# A nanobody against a Cocleimonas immunity protein

## The starting design

The starting design is a 115-residue nanobody that sits against a helical face and nearby loops of its target, immunity protein 51 of a polymorphic toxin system from Cocleimonas.

Target: MSNNFDPCVIEKSPINGNFTLWLSEQEGIVEWLEQKHQHSQGNIWHGIIRAFYETRELSLSDYYIEPEGDVFVAYTKTESIANSMATVILELLEKKSLMLEMADYAEKHGYF

Starting nanobody: QVQLQESGGGLVQPGGSLRLSCAASGSIASFLGMGWYRQPPGKQREWVATITSGGRKIYADSVKGRFAISRDNAKNTVYLQMNDLKPEDTAVYYCNALDDYGESWGQGTQVTVSS

Numbering runs sequentially along each chain, with no antibody scheme. The binder's CDR2 reaches from the target's N-terminal loop, around Phe5, to helical Glu91 and Glu94. CDR3 and the framework gather around target Ser80 and Ser84, while CDR1 meets Phe52.

All structures and binding changes here are computed, not measured in the lab. Each mutant carries one edit to the template, the best design so far, and is compared with it.

## CDR2 and CDR3 at the N-terminal loop and helical face

Following Ile58→His in CDR2, predicted affinity for the target decreases sharply. Isoleucine packs against target Asn4 and Phe5, whereas histidine keeps Phe5 but trades Asn4 for Leu90. Binder Arg56 also loses its hydrogen bond to the target's Asp6 backbone, suggesting that the polar ring disturbs its neighbour.

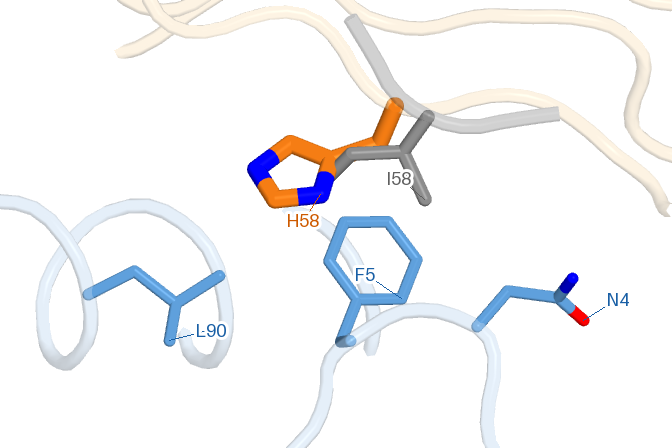
Ile58→His near target Asn4, Phe5 and Leu90, with the old side chain gray, the new one orange and target residues blue. Here and below, any dashes link polar atoms that lie close in one sampled model; the text counts only contacts that most of the models share.

The Thr50→Asp edit in CDR2 severely compromises predicted affinity. Threonine rests against target Phe5, and the mutant has no reliable pose. A carboxylate is probably costly to bury beside a nonpolar ring.

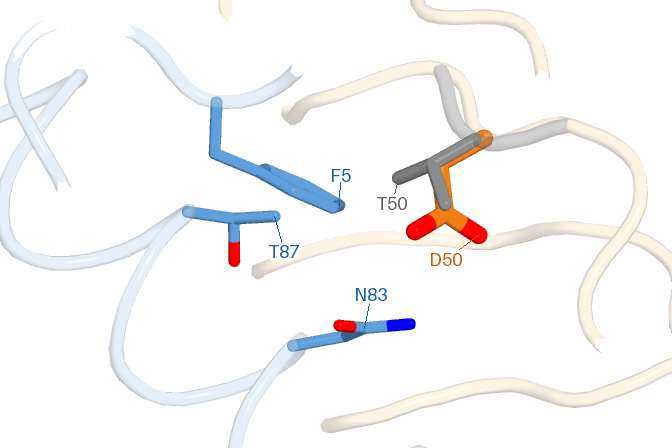
Thr50→Asp, laid onto the template's pose, with target Phe5, Asn83 and Thr87.

With Glu103→His in CDR3, binding is expected to fall far below the template's. Glutamate accepts a hydrogen bond from target Ser80. Histidine is shorter and mostly neutral, so it may be a poor substitute, though the mutant's placement is too uncertain to tell.

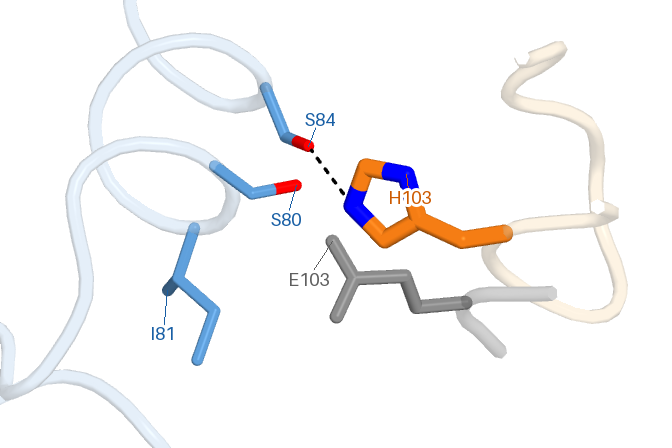
Glu103→His with target Ser80, Ile81 and Ser84.

Modelled affinity also drops steeply after Thr50→Tyr. A ring might seem a natural partner for target Phe5, but no dependable pose emerges. Taken with the aspartate result, this suggests a space suited to a small, uncharged side chain.

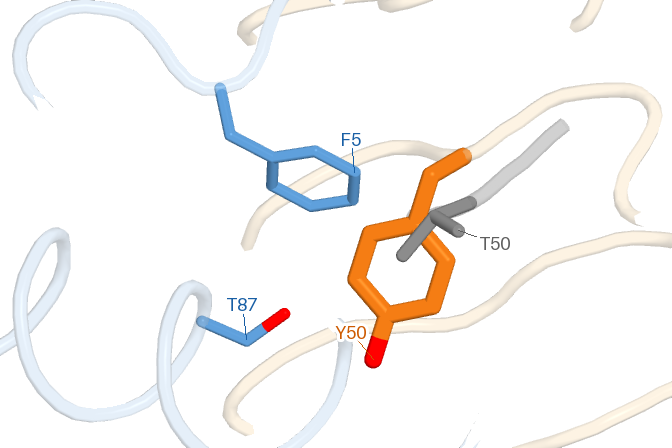
Thr50→Tyr with target Phe5 and Thr87.

The binder's Arg56→Leu edit, in CDR2, greatly weakens predicted affinity. Arginine hydrogen-bonds to the target's Asp6 backbone, lies against Leu90 and forms a salt bridge with Glu94. Leucine retains only the Leu90 packing, and binder Thr50 loses touch with Phe5.

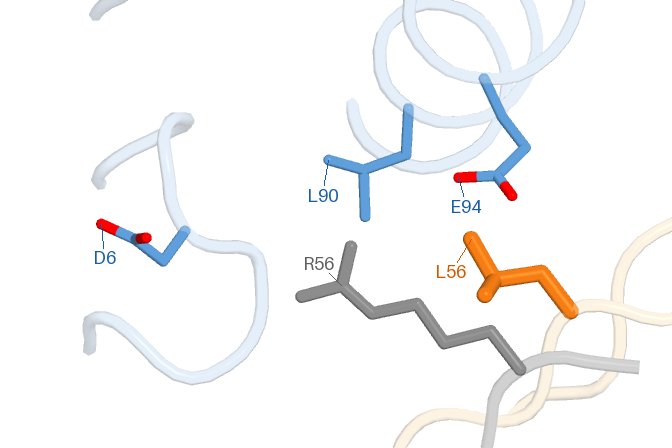
Binder Arg56→Leu with target Asp6, Leu90 and Glu94.

For the Glu103→Tyr mutant, binding is expected to decrease markedly. The glutamate that bonds to target Ser80 is gone, and the complex again cannot be placed with confidence. Both rings tried here seem unable to replace a flexible carboxylate.

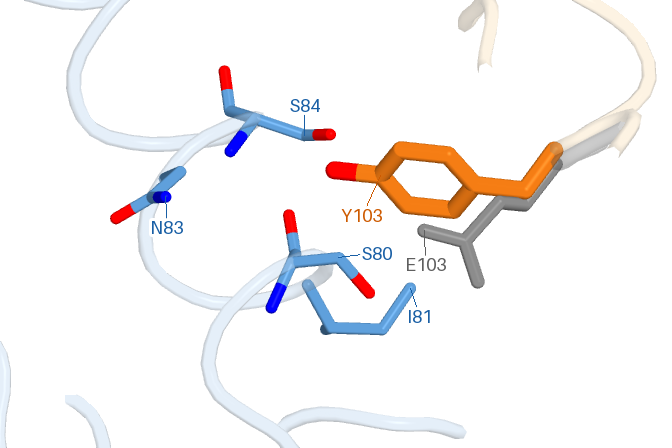
Glu103→Tyr, laid onto the template's pose, with target Ser80, Ile81, Asn83 and Ser84.

Computed affinity following the binder's Arg56→Met edit falls far below the template's. Like leucine, methionine keeps target Leu90 but loses Asp6 and Glu94. The pose shifts: binder Thr50 leaves Phe5, while Leu32 picks up target Leu58, Ser84 and Val88. The two replacements together imply that arginine's charged, hydrogen-bonding tip matters beyond its packing.

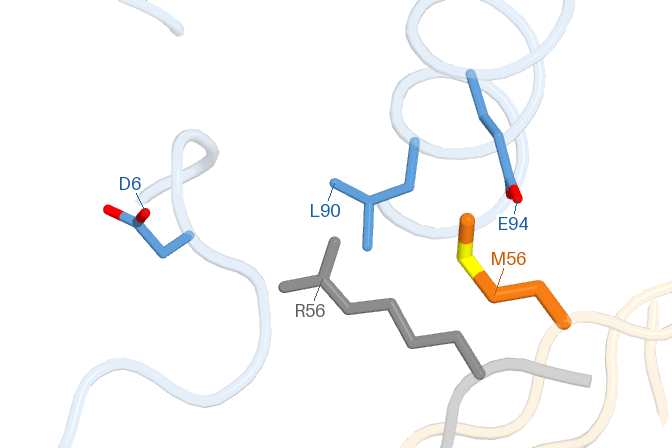
Binder Arg56→Met with target Asp6, Leu90 and Glu94.

## CDR2 and CDR1, from Asn4 to Glu91

The Tyr59→Arg edit in CDR2 boosts predicted affinity, and this mutant becomes the template. Tyrosine's backbone hydrogen-bonds to target Asn4, while arginine makes no lasting contact in this model. Elsewhere, binder Leu32 gains packing against Glu91, and Glu103 against Ser80. The contacts at position 59 do not explain the gain, which may be indirect.

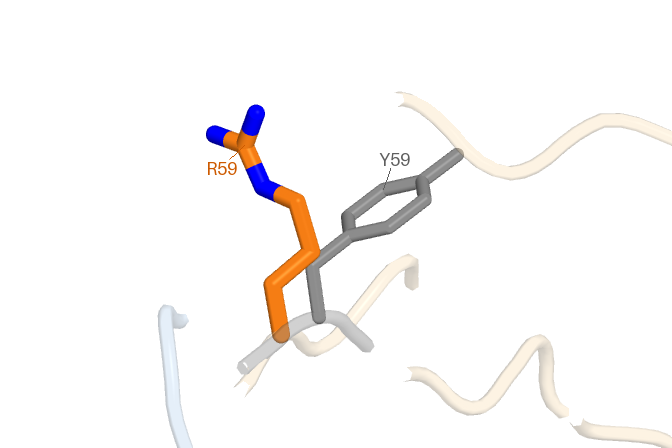
Tyr59→Arg, with no target residue close enough to be drawn.

Once Ser53→Asp is made in CDR2, binding is expected to decrease steeply. Serine hydrogen-bonds to target Glu91, whereas aspartate sets a negative charge beside it and probably repels it. Binder Trp47 loses its contacts with Glu79, and Leu32 exchanges Glu91 for Leu58 and Val88. Added packing of binder Thr52 on Thr87 does not appear to compensate.

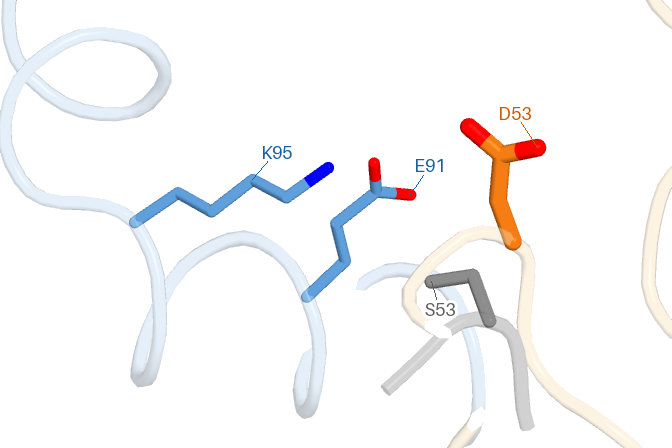
Ser53→Asp with target Glu91 and Lys95.

Predicted affinity increases following Leu32→Tyr in CDR1, and the edit joins Arg59 in the template. Tyrosine preserves leucine's packing against target Phe52 and Glu91 and adds a hydrogen bond to the target's Arg56. A ring tipped with a hydroxyl plausibly suits this mixed aromatic and charged patch.

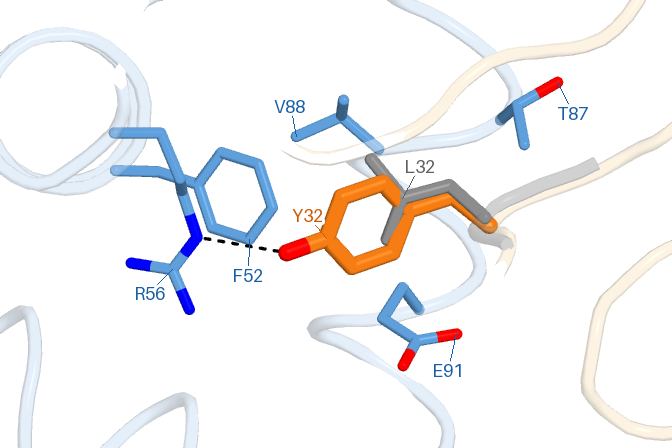
Leu32→Tyr with target Phe52, Arg56, Thr87, Val88 and Glu91.

The Ile58→Val edit leaves predicted affinity about level, so the template keeps isoleucine. Valine still lies against target Asn4 and Phe5, suggesting that the extra carbon contributes little.

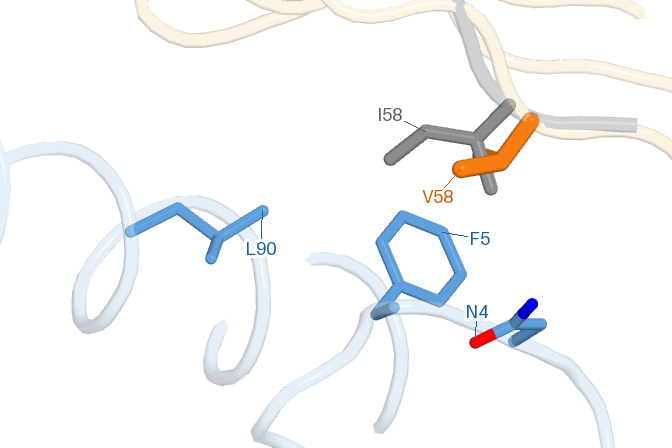
Ile58→Val with target Asn4, Phe5 and Leu90.

With Tyr32→Trp, binding is expected to drop well below the template's. Tryptophan packs against the target's Phe52, Arg56, Glu91 and Leu98, but tyrosine's hydrogen bond to Arg56 disappears. The binder's own Leu98 also parts from target Thr87. Broader packing apparently cannot offset the missing hydroxyl or the added bulk.

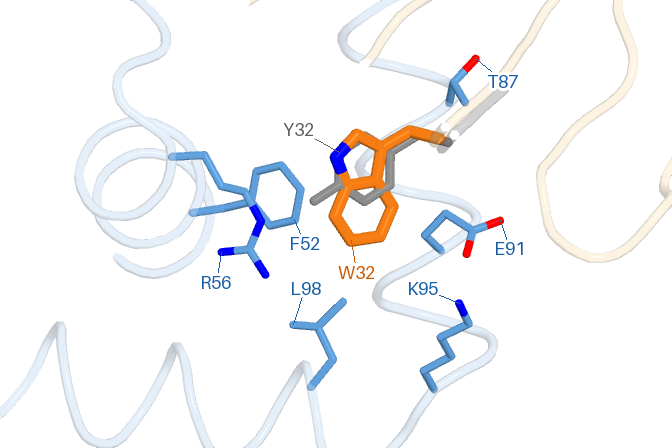
Tyr32→Trp with the target's Phe52, Arg56, Thr87, Glu91, Lys95 and Leu98.

## CDR3 and CDR2 along the target's loops

Modelled affinity is maintained after Tyr101→Phe in CDR3, and the template is unchanged. Either ring rests against Glu57 in a target loop, so the hydroxyl seems dispensable here.

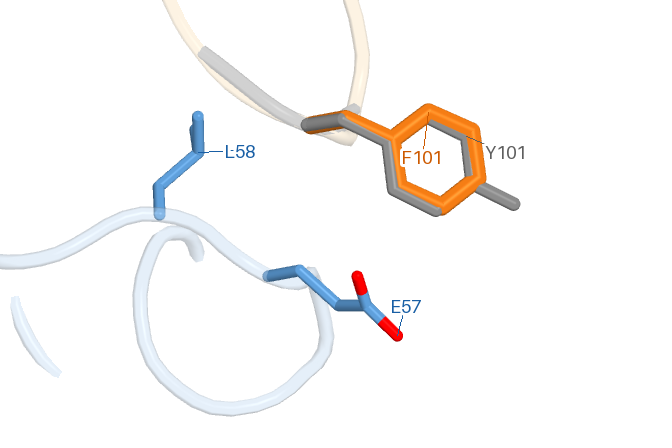
Tyr101→Phe with target Glu57 and Leu58.

The Ile58→Ala edit in CDR2 spares predicted affinity, without displacing the template. Even alanine reaches target Asn4 and Phe5, although binder Arg56 loses its packing on Leu90, and binder Leu98 on Thr87. Set beside valine and histidine, it suggests that shrinking is easier here than adding a polar ring.

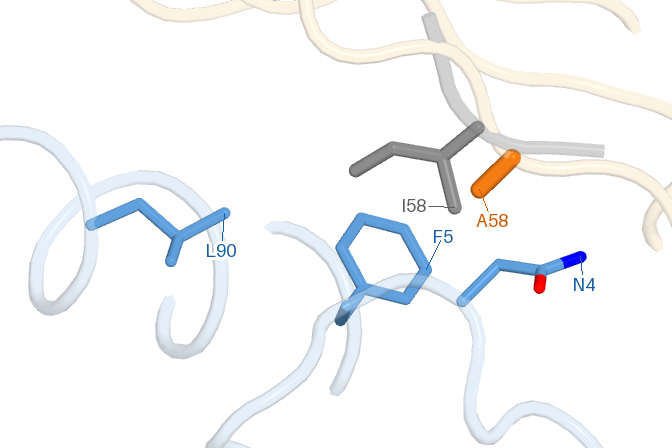
Ile58→Ala with target Asn4, Phe5 and Leu90.

For Gly102→Tyr in CDR3, binding is expected to weaken greatly. Glycine only grazes target Leu58, and the mutant yields no trustworthy pose. The loop may lack room for a ring, or may need a backbone shape that glycine allows.

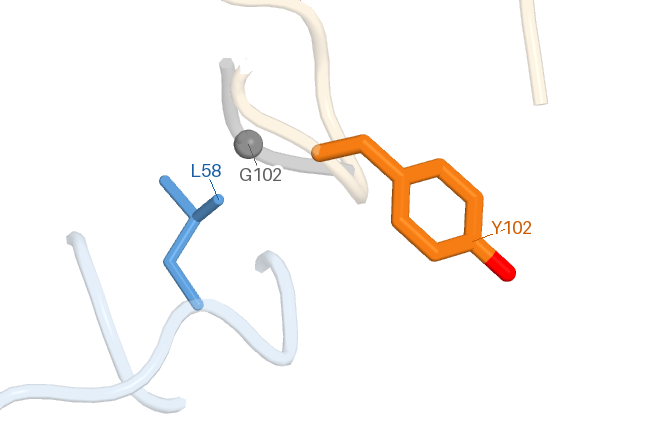
Gly102→Tyr with target Leu58.

Computed affinity decreases sharply following the binder's Leu98→Asp edit in CDR3. Leucine packs against target Ser84 and Thr87, while aspartate keeps only Ser84, adding a hydrogen bond to it. The pose moves, breaking binder Gln44's hydrogen bond to Lys12, binder Arg56's packing on Leu90 and binder Asp100's backbone bond to Glu57. The new bond probably cannot repay the cost of putting a charge in place of nonpolar packing.

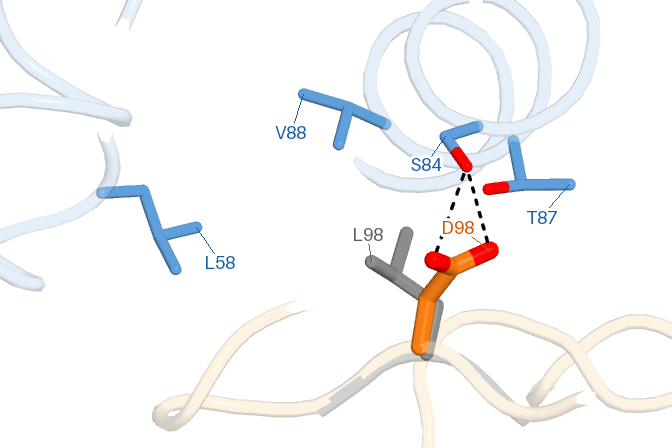
Binder Leu98→Asp with target Leu58, Ser84, Thr87 and Val88.

The Arg59→Trp edit in CDR2 has little effect on predicted affinity, and arginine stays. In the current template, Arg59's backbone hydrogen-bonds to target Asn4, whereas tryptophan has no persistent contact. Neither that bond nor a positive charge therefore appears essential.

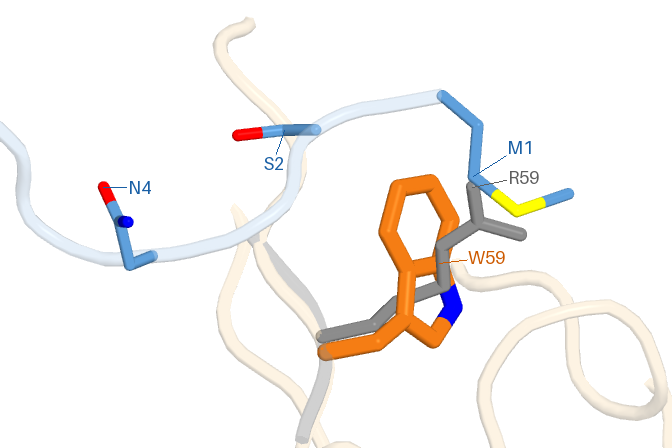
Arg59→Trp with target Met1, Ser2 and Asn4.

With Tyr101→His in CDR3, binding is expected to stay level with the template, which keeps tyrosine. Histidine retains the packing against target Glu57 and adds a hydrogen bond to it. That bond brings no evident gain, perhaps because water competes for the same groups.

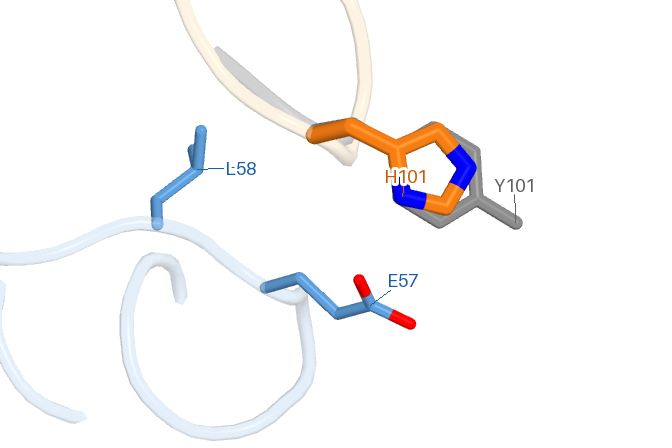
Tyr101→His with target Glu57 and Leu58.

## The whole interface

The best design overall carries Tyr59→Arg and Leu32→Tyr. It is predicted to bind far better than the start, and its interface is modelled with confidence.

Final nanobody: QVQLQESGGGLVQPGGSLRLSCAASGSIASFYGMGWYRQPPGKQREWVATITSGGRKIRADSVKGRFAISRDNAKNTVYLQMNDLKPEDTAVYYCNALDDYGESWGQGTQVTVSS

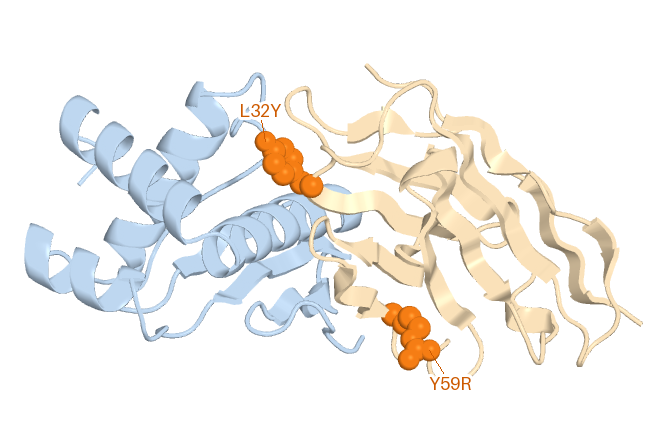
The final complex, with the target pale blue, the binder pale orange and the side chains that differ from the start as orange spheres.

## What this target asks of a binder

In CDR2, the predictions favor a small, uncharged Thr50 against target Phe5 and a neutral hydrogen-bonding Ser53 beside Glu91. They also favor binder Arg56, which holds the Asp6 backbone and Leu90, although its starting salt bridge to Glu94 is absent from the final model. In CDR1, Tyr32 is preferred, packing on target Phe52 and Glu91 while hydrogen-bonding to the target's Arg56.

In CDR3, they favor nonpolar Leu98 over target Ser84 and Thr87, glycine at 102, and Glu103 bonding to Ser80 and Ser84. Framework Tyr37, Gln44, Trp47, Asp61 and Trp105 and CDR3 Asp100 also contact the target but are untested.

There is latitude at binder position 58 for smaller aliphatic residues, at 59 for arginine or tryptophan, and at 101 for tyrosine, phenylalanine or histidine. The predictions disfavor aspartate at 50, 53 or 98, nonpolar replacements at 56, histidine at 58, tryptophan at 32, and bulky rings at 50, 102 or 103.